Changes to an antibody Fv against a CRM domain-containing protein

The target is a CRM domain-containing protein: MLTSKQRAKLKSIASTADTIGQIGKLGLNDTTYEQVSQALAARELVKYRVLETCPLSPREAAELLAEKTGAQVVQVIGSRIVLYRPNPEKPVIQL

The starting Fv, with its heavy and light chains each numbered sequentially: VH: QVQLVQSGAEVKKPGASVKVSCKASGYTFTSSGINWMRQAPGQGLEWMGQINSNTGKPTYADKFQGRVTFTLDTSISTAYMELSRLRSDDTAVYYCARMIYDLSTHYLESIWGQGTLVTVSS VL: DVVMTQSPLSLPVTLGQPASISCRSSQSLNSLNLNPQLHWYLQKPGQSPQLLIYEISKRASGVPDRFSGSGSGTDFTLKISRVEAEDVGVYYCMQDGGERDTFGQGTKLEIK

A model of the two together, with the target as the first chain:
Amino acid sequence: MLTSKQRAKLKSIASTADTIGQIGKLGLNDTTYEQVSQALAARELVKYRVLETCPLSPREAAELLAEKTGAQVVQVIGSRIVLYRPNPEKPVIQL
Amino acid sequence: QVQLVQSGAEVKKPGASVKVSCKASGYTFTSSGINWMRQAPGQGLEWMGQINSNTGKPTYADKFQGRVTFTLDTSISTAYMELSRLRSDDTAVYYCARMIYDLSTHYLESIWGQGTLVTVSS
Amino acid sequence: DVVMTQSPLSLPVTLGQPASISCRSSQSLNSLNLNPQLHWYLQKPGQSPQLLIYEISKRASGVPDRFSGSGSGTDFTLKISRVEAEDVGVYYCMQDGGERDTFGQGTKLEIK
């Protein structure tokens, strides 16, 4: 569980981060979980857009992705979601 | 066991409107949007748009913007497509469809209604 | 909108022979979408369309392994290794990567 201070720092980092992918009308499946897990391993913090056609709300998509990938939800703002999972083998983000 | 059952064929005059219903029956384990397509006689499939079944928010193809309206009545699990200012080239079979991931089989299932023929003739 | 262009539009095939259908998109489908954005449908005579291949290469439930899909970028291919009589119909590629879906024009497969 992220502390309030850690979450605030991650939100600051996220404010300038690029959206690196999007979730479309088919929602989430094992392919998306694997892709998000690989992105988290490389970046530790990832930002995605949840399209209006997606059957899941942004909050629902964030929570399911976090559960399936072992990440934590940093924020959900509008159609954007931000997830964080540290990679001790290749750390990128200092908290 | 999930089915989409559409309303029956319609004959309309140019300038009229038509409203096609699409009722979901059976048990649905996942939520998904309802897509609307049409197919003119001897022609290919054309996507008209979709409605998000959770929010009720529609997305329309550019060609139909301003003439088509999608609505839901969630109390009876029914989606509606209304096309106004009909022309003879709107004669087509109209389909509703939804995509569902089956969590037990790990397949994507595509479920289509049986189609509704709308004939527009003067 | 992304334009999907199929070739050929008419495909007569001898029973038991292979068949190949091309689908080209007007924009790269190497997309931001986490799911691959390209699907194939078959519409048999007198029936509603049915999903055949989803996410470029995954077979839908009940689809025989003689059907395969491949491709990336703007070029996608559906292959049938050995055409059977039940394969007759119109094949459509479809992209769903943005807010708006688009279908290819269709390829009519017939036994000659």
């Amino acid at each position: 569980m992220l502390t309030s201070k850690q979450r605030a720092k991650l939100k600051s980092i996220a404010s300038t981060a690029d959206t690196i992918g999007q979730i479309g009308k088919l929602g989430l499946n094992d392919t998306t979980y694997e892709q998000v897990s690989q992105a988290l391993a490389a970046r530790e913090l990832v930002k995605y857009r949840v399209l209006e056609t997606c059957p899941l709300s942004p909050r629902e998509a964030a929570e399911l992705l976090a559960e399936k990938t072992g990440a934590q939800v940093v924020q959900v703002i509008g159609s954007r979601i931000v997830l964080y999972r540290p990679n001790p083998e290749k750390p990128v983000i200092q908290l | 066991q999930v089915q989409l059952v559409q309303s029956g064929a319609e004959v309309k005059k140019p300038g009229a409107s038509v409203k096609v219903s699409c009722k979901a029956s059976g048990y649905t384990f996942t939520s998904s949007g309802i897509n609307w397509m049409r197919q003119a006689p001897g022609q290919g499939l054309e996507w008209m748009g979709q409605i998000n079944s959770n929010t009720g928010k529609p997305t329309y193809a550019d060609k139909f913007q301003g003439r088509v309206t999608f609505t839901l009545d969630t109390s009876i699990s029914t989606a509606y497509m209304e096309l106004s200012r009909l022309r003879s080239d709107d004669t087509a079979v109209y389909y509703c469809a939804r995509m569902i991931y089956d969590l037990s089989t790990h397949y994507l299932e595509s479920i289509w209604g049986q189609g509704t023929l709308v004939t527009v003739s003067s | 909108d992304v334009v999907m262009t199929q070739s050929p539009l008419s495909l007569p095939v001898t029973l038991g022979q292979p068949a190949s259908i091309s689908c080209r998109s007007s924009q790269s489908l190497n997309s931001l979408n986490l799911n691959p954005q390209l699907h194939w449908y078959l519409q048999k005579p007198g029936q509603s369309p049915q999903l055949l291949i989803y996410e470029i290469s995954k077979r839908a439930s009940g689809v025989p392994d003689r059907f395969s899909g491949s491709g990336s970028g703007t070029d996608f291919t559906l292959k049938i290794s050995r055409v059977e009589a039940e394969d007759v119909g119109v094949y459509y590629c479809m992209q769903d990567g943005g807010e708006r879906d688009t279908f290819g024009q269709g390829t009519k497969l017939e036994i000659k």

All structures here are generated by a model, and every effect on binding is predicted by scoring them rather than measured.

1. Problem: Heavy N35, in CDR-H1, hydrogen-bonds to target K25. What comes of changing N to Q at heavy position 35?

Solution: The design scores above the start and becomes the parent, the design on which further changes are made. Heavy Q35 keeps the bond to target K25, while heavy N54 loses its bond to the backbone of target P55. The longer amide may meet the lysine more comfortably in this setting, but the contacts do not explain the gain.

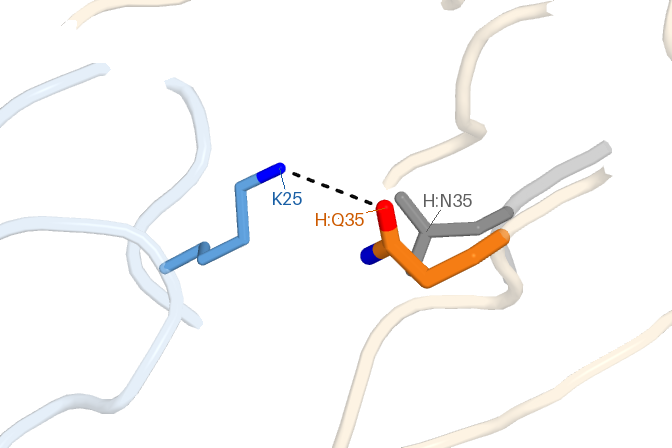
N to Q at heavy position 35 beside target K25, with the old side chain gray, the new one orange and the target blue. In every panel, a dashed line is a polar contact in that particular model; the text follows the consensus of the predictions, so the two can differ.

2. Problem: Light N33, in CDR-L1, lies against target Q22 and hydrogen-bonds to it. How does Y in place of N at light position 33 fare?

Solution: It scores above the parent and is carried forward. The ring rests on target Q22 without the hydrogen bond, and heavy I100 gains contact with target L26. Bonds from heavy Q50 to target K25 and from the light L34 backbone to target Q22 disappear, so the added packing perhaps outweighs them here.

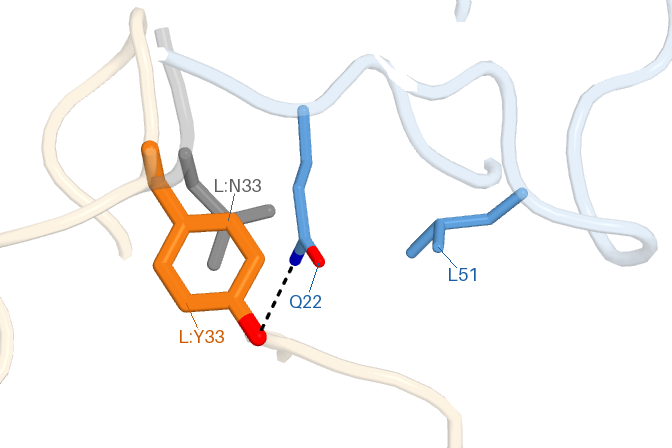
N to Y at light position 33, with target Q22 and L51.

3. Problem: Heavy Q35 now only grazes target K25. What if we change Q back to N at heavy position 35?

Solution: The design scores far below the parent, which stays. The model cannot place the antibody with confidence, leaving no contacts to interpret. Since asparagine reaches target K25 in the starting design, its suitability probably depends on the surrounding sequence.

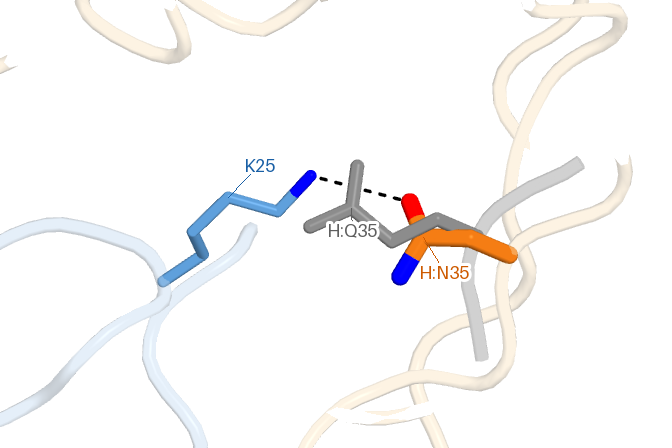
Q to N at heavy position 35, with target K25.

4. Problem: Heavy Y101, in CDR-H3, covers target L26, G27, L28 and N29 and shares a backbone hydrogen bond with that L26. What does Y to V at heavy position 101 do?

Solution: This design scores far below the parent, so tyrosine remains. No reliable binding arrangement emerges. A short, branched valine probably cannot span the stretch of target loop that the broad aromatic ring covers.

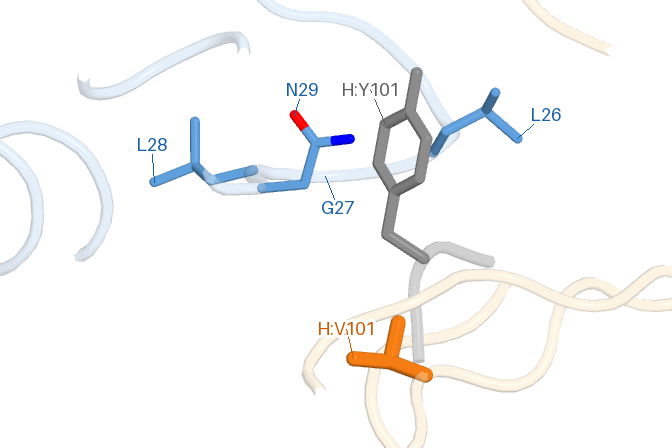
Y to V at heavy position 101, laid onto the parent's pose, with target L26, G27, L28 and N29.

5. Problem: Heavy H106, also in CDR-H3, makes only glancing contact with target D30. What follows from H to G at heavy position 106?

Solution: The result scores far below the parent and is set aside. Glycine has no consistent contact with the target. Light L34 gains backbone bonds to target Q22 and Q35, but target L26 loses both the packing of heavy I100 and the backbone bond of heavy Y101. A flexible glycine may loosen the whole CDR loop.

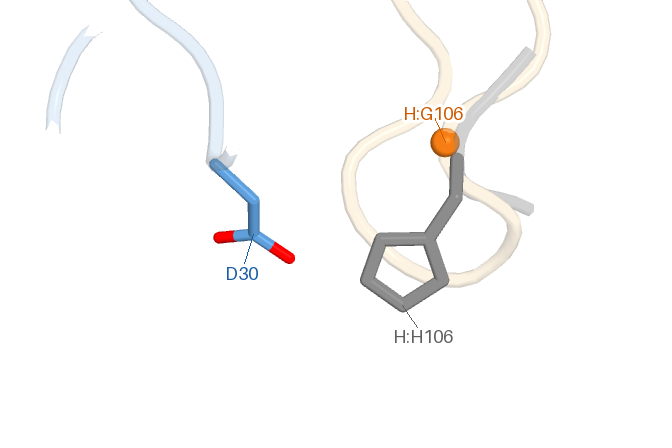
H to G at heavy position 106, with target D30.

6. Problem: Light Y33 leans on target Q22. Where does Y to T at light position 33 place the design?

Solution: It scores far below the parent, which keeps its tyrosine. Threonine scarcely reaches target Q22. Heavy M99 picks up target L26 and the two bonds lost in design 2 return, yet heavy I100 and Y101 both let go of that leucine. The short, branched side chain may fit poorly and shift the antibody's seating.

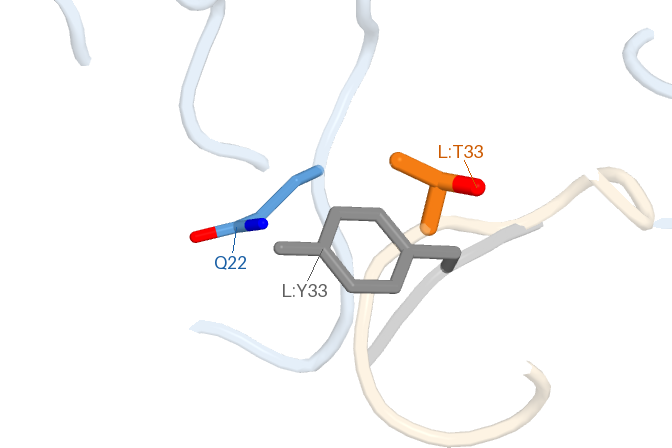
Y to T at light position 33, with target Q22.

7. Problem: Heavy Q35 grazes target K25, while light S31 in CDR-L1 and light G97 in CDR-L3 have no lasting target contact. What happens with Q to N at heavy position 35, S to P at light position 31 and G to D at light position 97 together?

Solution: The combination scores above the parent and replaces it. Heavy N35 hydrogen-bonds to target K25 and light Y33 gains contact with target G24, although neither light P31 nor D97 steadily touches the target. The heavy change alone fares badly in design 3, so the two light changes appear to make the difference. They may steady their loops by restricting the backbone, but their contributions cannot be separated.

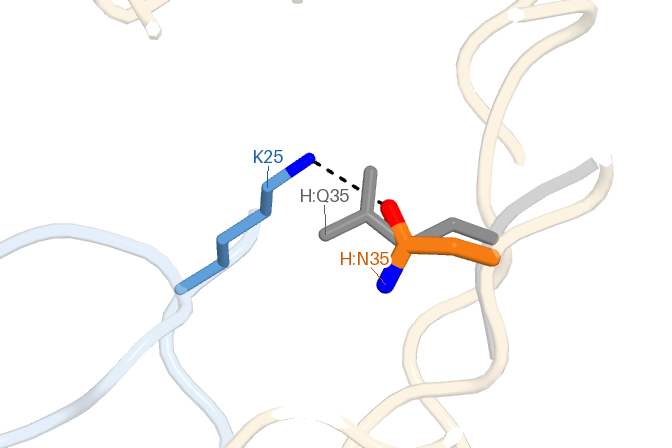
Q to N at heavy position 35, with target K25.

8. Problem: Heavy L103, in CDR-H3, brushes target L28, Y33 and L64. What is the effect of L to K at heavy position 103?

Solution: The design scores below the parent, and leucine stays. Lysine finds no stable partner, heavy I100 leaves target L26 and P55, and heavy Y101 loses its backbone bond to target L26. This largely hydrophobic patch probably suits leucine better than a charged side chain.

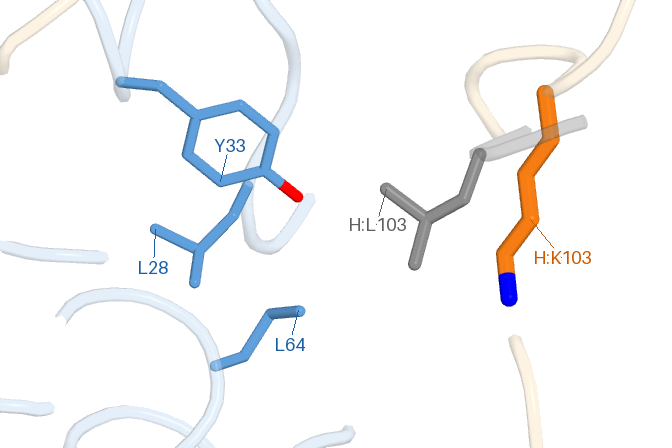
L to K at heavy position 103, with target L28, Y33 and L64.

9. Problem: Heavy S32 in CDR-H1 skims target P55, heavy N52 in CDR-H2 hydrogen-bonds to the backbone of target E52 and C54, and light Y33 lies against target Q22, G24 and L51. How does a design fare with S to K at heavy position 32, N to D at heavy position 52 and Y to H at light position 33?

Solution: It scores far below the parent, and none of the changes is kept. The model settles on no dependable complex. Aspartate lacks the amide's hydrogen-bond donor, which is one plausible cause, but any of the three changes could be responsible.

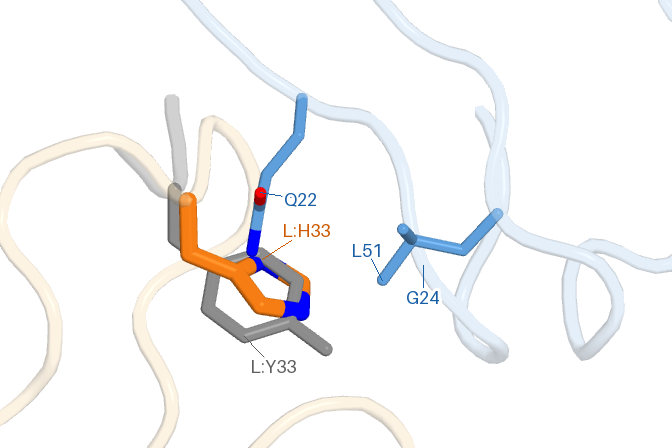
Y to H at light position 33, with target Q22, G24 and L51.

10. Problem: Heavy N52 still bonds to the backbone of target E52 and C54. What about N to R at heavy position 52 on its own?

Solution: Arginine scores far below the parent and is dropped. Where the antibody sits becomes uncertain. Despite the negative charge of target E52 nearby, the site seems to favor a compact amide that can approach the backbone closely.

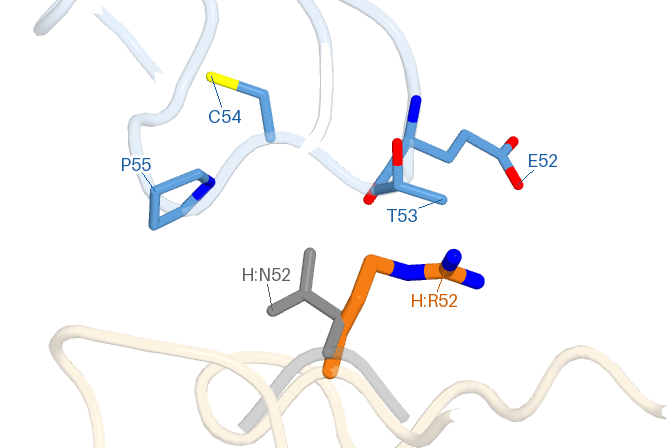
N to R at heavy position 52, with target E52, T53, C54 and P55.

11. Problem: Heavy Q50, in CDR-H2, sits against target K25 and T53. What should we expect from Q to W at heavy position 50?

Solution: The design scores far below the parent, so glutamine is retained. The prediction gives no trustworthy placement. A bulky, rigid indole probably crowds the polar surroundings of target K25.

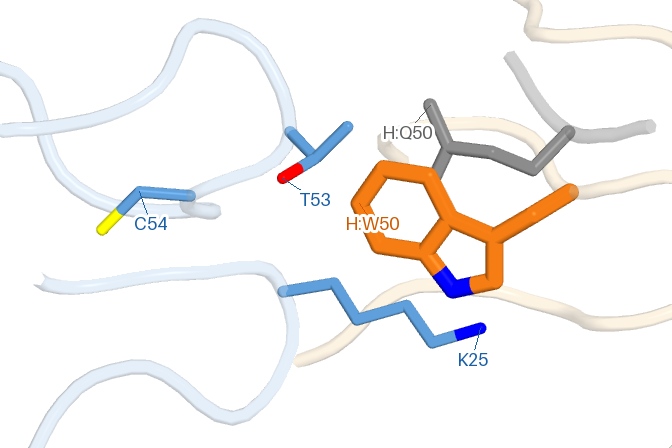
Q to W at heavy position 50, with target K25, T53 and C54.

12. Problem: Light E55, in CDR-L2, hydrogen-bonds to target N29 and T31. How does E to L at light position 55 compare?

Solution: It scores far below the parent and goes no further. Leucine only brushes target L26 and N29, and its side chain can form neither bond. Heavy Y101 gains a bond to target D30 but loses its backbone bond to target L26, while heavy I100 loses its packing. The two polar target residues likely need a hydrogen-bond acceptor here.

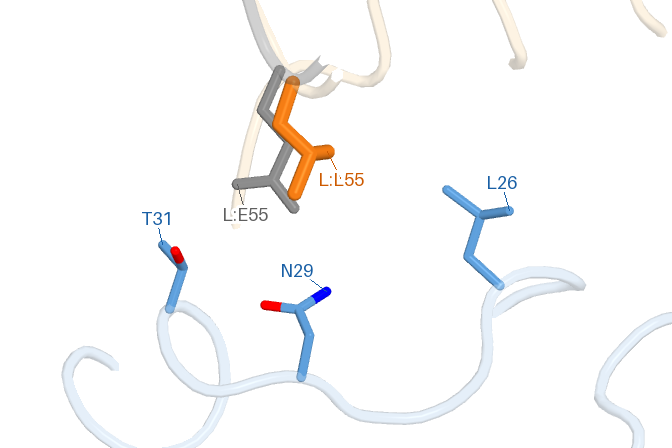
E to L at light position 55, with target L26, N29 and T31.

13. Problem: Light D96, in CDR-L3, is just within reach of target K25. What results from D to W at light position 96?

Solution: This design scores far below the parent, which stands. No convincing complex is predicted. Tryptophan both removes a negative charge near the lysine and adds considerable bulk, and either could account for the fall.

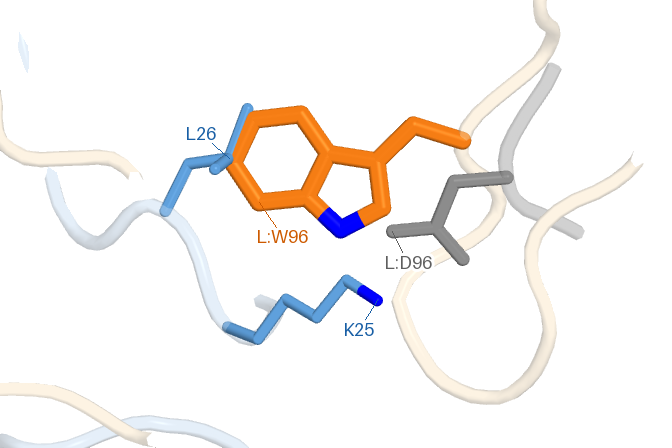
D to W at light position 96, laid onto the parent's pose, with target K25 and L26.

14. Problem: Light Y33 rests on target Q22, G24 and L51. What happens on changing Y to N at light position 33?

Solution: The design scores above the parent and takes its place. Asparagine hydrogen-bonds to target Q22 again. This reverses the preference in design 2, but heavy position 35 and light positions 31 and 97 now differ. Perhaps this setting presents the amide well enough for its bond to outweigh the ring's packing.

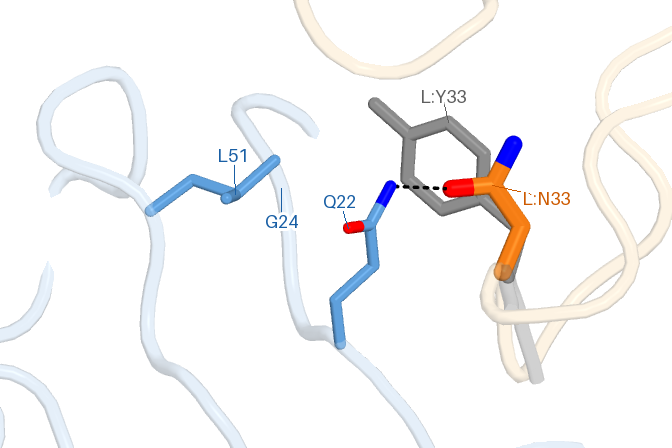
Y to N at light position 33, with target Q22, G24 and L51.

15. Problem: Heavy L103 brushes target L28, Y33 and L64. In CDR-L1, light L34 shares a backbone bond with target Q22 and lies against target T32 and Y48, while light N35 bonds to target N29 and T32 and touches target T31. What comes of combining L to S at heavy position 103, L to I at light position 34 and N to I at light position 35?

Solution: Together they score below the parent and are not adopted. Heavy S103 has no regular contact, light I34 touches target Q22, T32, Q35 and Y48, and light I35 touches target T31 and T32. Both light positions lose their hydrogen bonds, and CDR-H3 loses contacts with target L26, although the light G98 backbone gains a bond to target T53. Trading polar bonds for packing may be the cost, but no single change can be blamed.

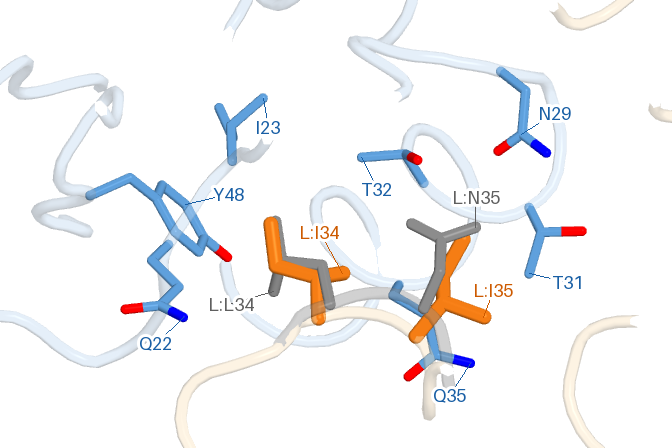
L to I at light position 34 and N to I at light position 35, with target Q22, I23, N29, T31, T32, Q35 and Y48.

The best overall is design 14, which scores far above the start and has a confidently predicted interface: VH: QVQLVQSGAEVKKPGASVKVSCKASGYTFTSSGINWMRQAPGQGLEWMGQINSNTGKPTYADKFQGRVTFTLDTSISTAYMELSRLRSDDTAVYYCARMIYDLSTHYLESIWGQGTLVTVSS VL: DVVMTQSPLSLPVTLGQPASISCRSSQSLNPLNLNPQLHWYLQKPGQSPQLLIYEISKRASGVPDRFSGSGSGTDFTLKISRVEAEDVGVYYCMQDDGERDTFGQGTKLEIK

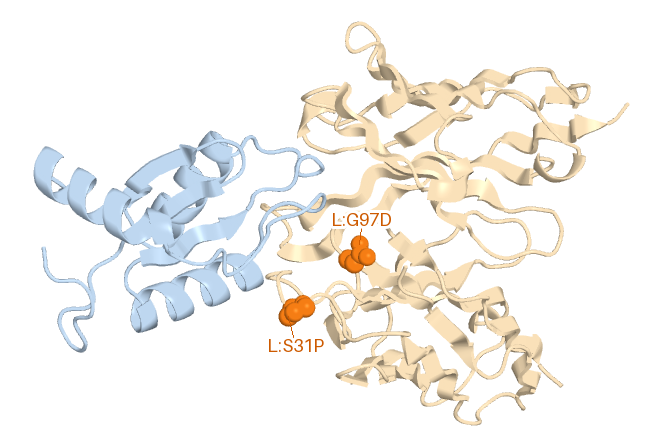
The whole final complex, with the target pale blue, the antibody pale orange and the side chains that differ from the start as orange spheres.

Only S to P at light position 31 and G to D at light position 97 separate this design from the start. Light P31 makes no steady target contact, and light D97 bonds to target Q22 through its backbone, as the starting glycine does. The predicted gain in binding therefore belongs to the pair and probably comes from loop shape.

What does this target want from a binder? Around target K25, the predictions favor amides and acids: heavy N35 and Q50, light D96 nearby, and light D101 forming a salt bridge. Along target L26 to N29 they favor the aromatic heavy Y101, with hydrophobic heavy I100 and L108 on target L26 and heavy L103 at the edge. Target N29, D30, T31 and T32 are matched by the hydrogen-bonding side chains of light N35, E55 and K58 and heavy H106. The backbone of target E52 and C54 suits the small amide of heavy N52, and target Q22 suits light N33, flanked by backbone bonds from light L32 and L34.

The predictions disfavor large side chains at heavy positions 50 and 52 or light position 96, valine at heavy 101, lysine at heavy 103, glycine at heavy 106, threonine at light 33 and leucine at light 55. They favor keeping the hold of CDR-H3 on target L26, which slips in every lower-scoring design whose contacts can be read. At heavy position 35 and light position 33, the favored residue depends on the rest of the antibody.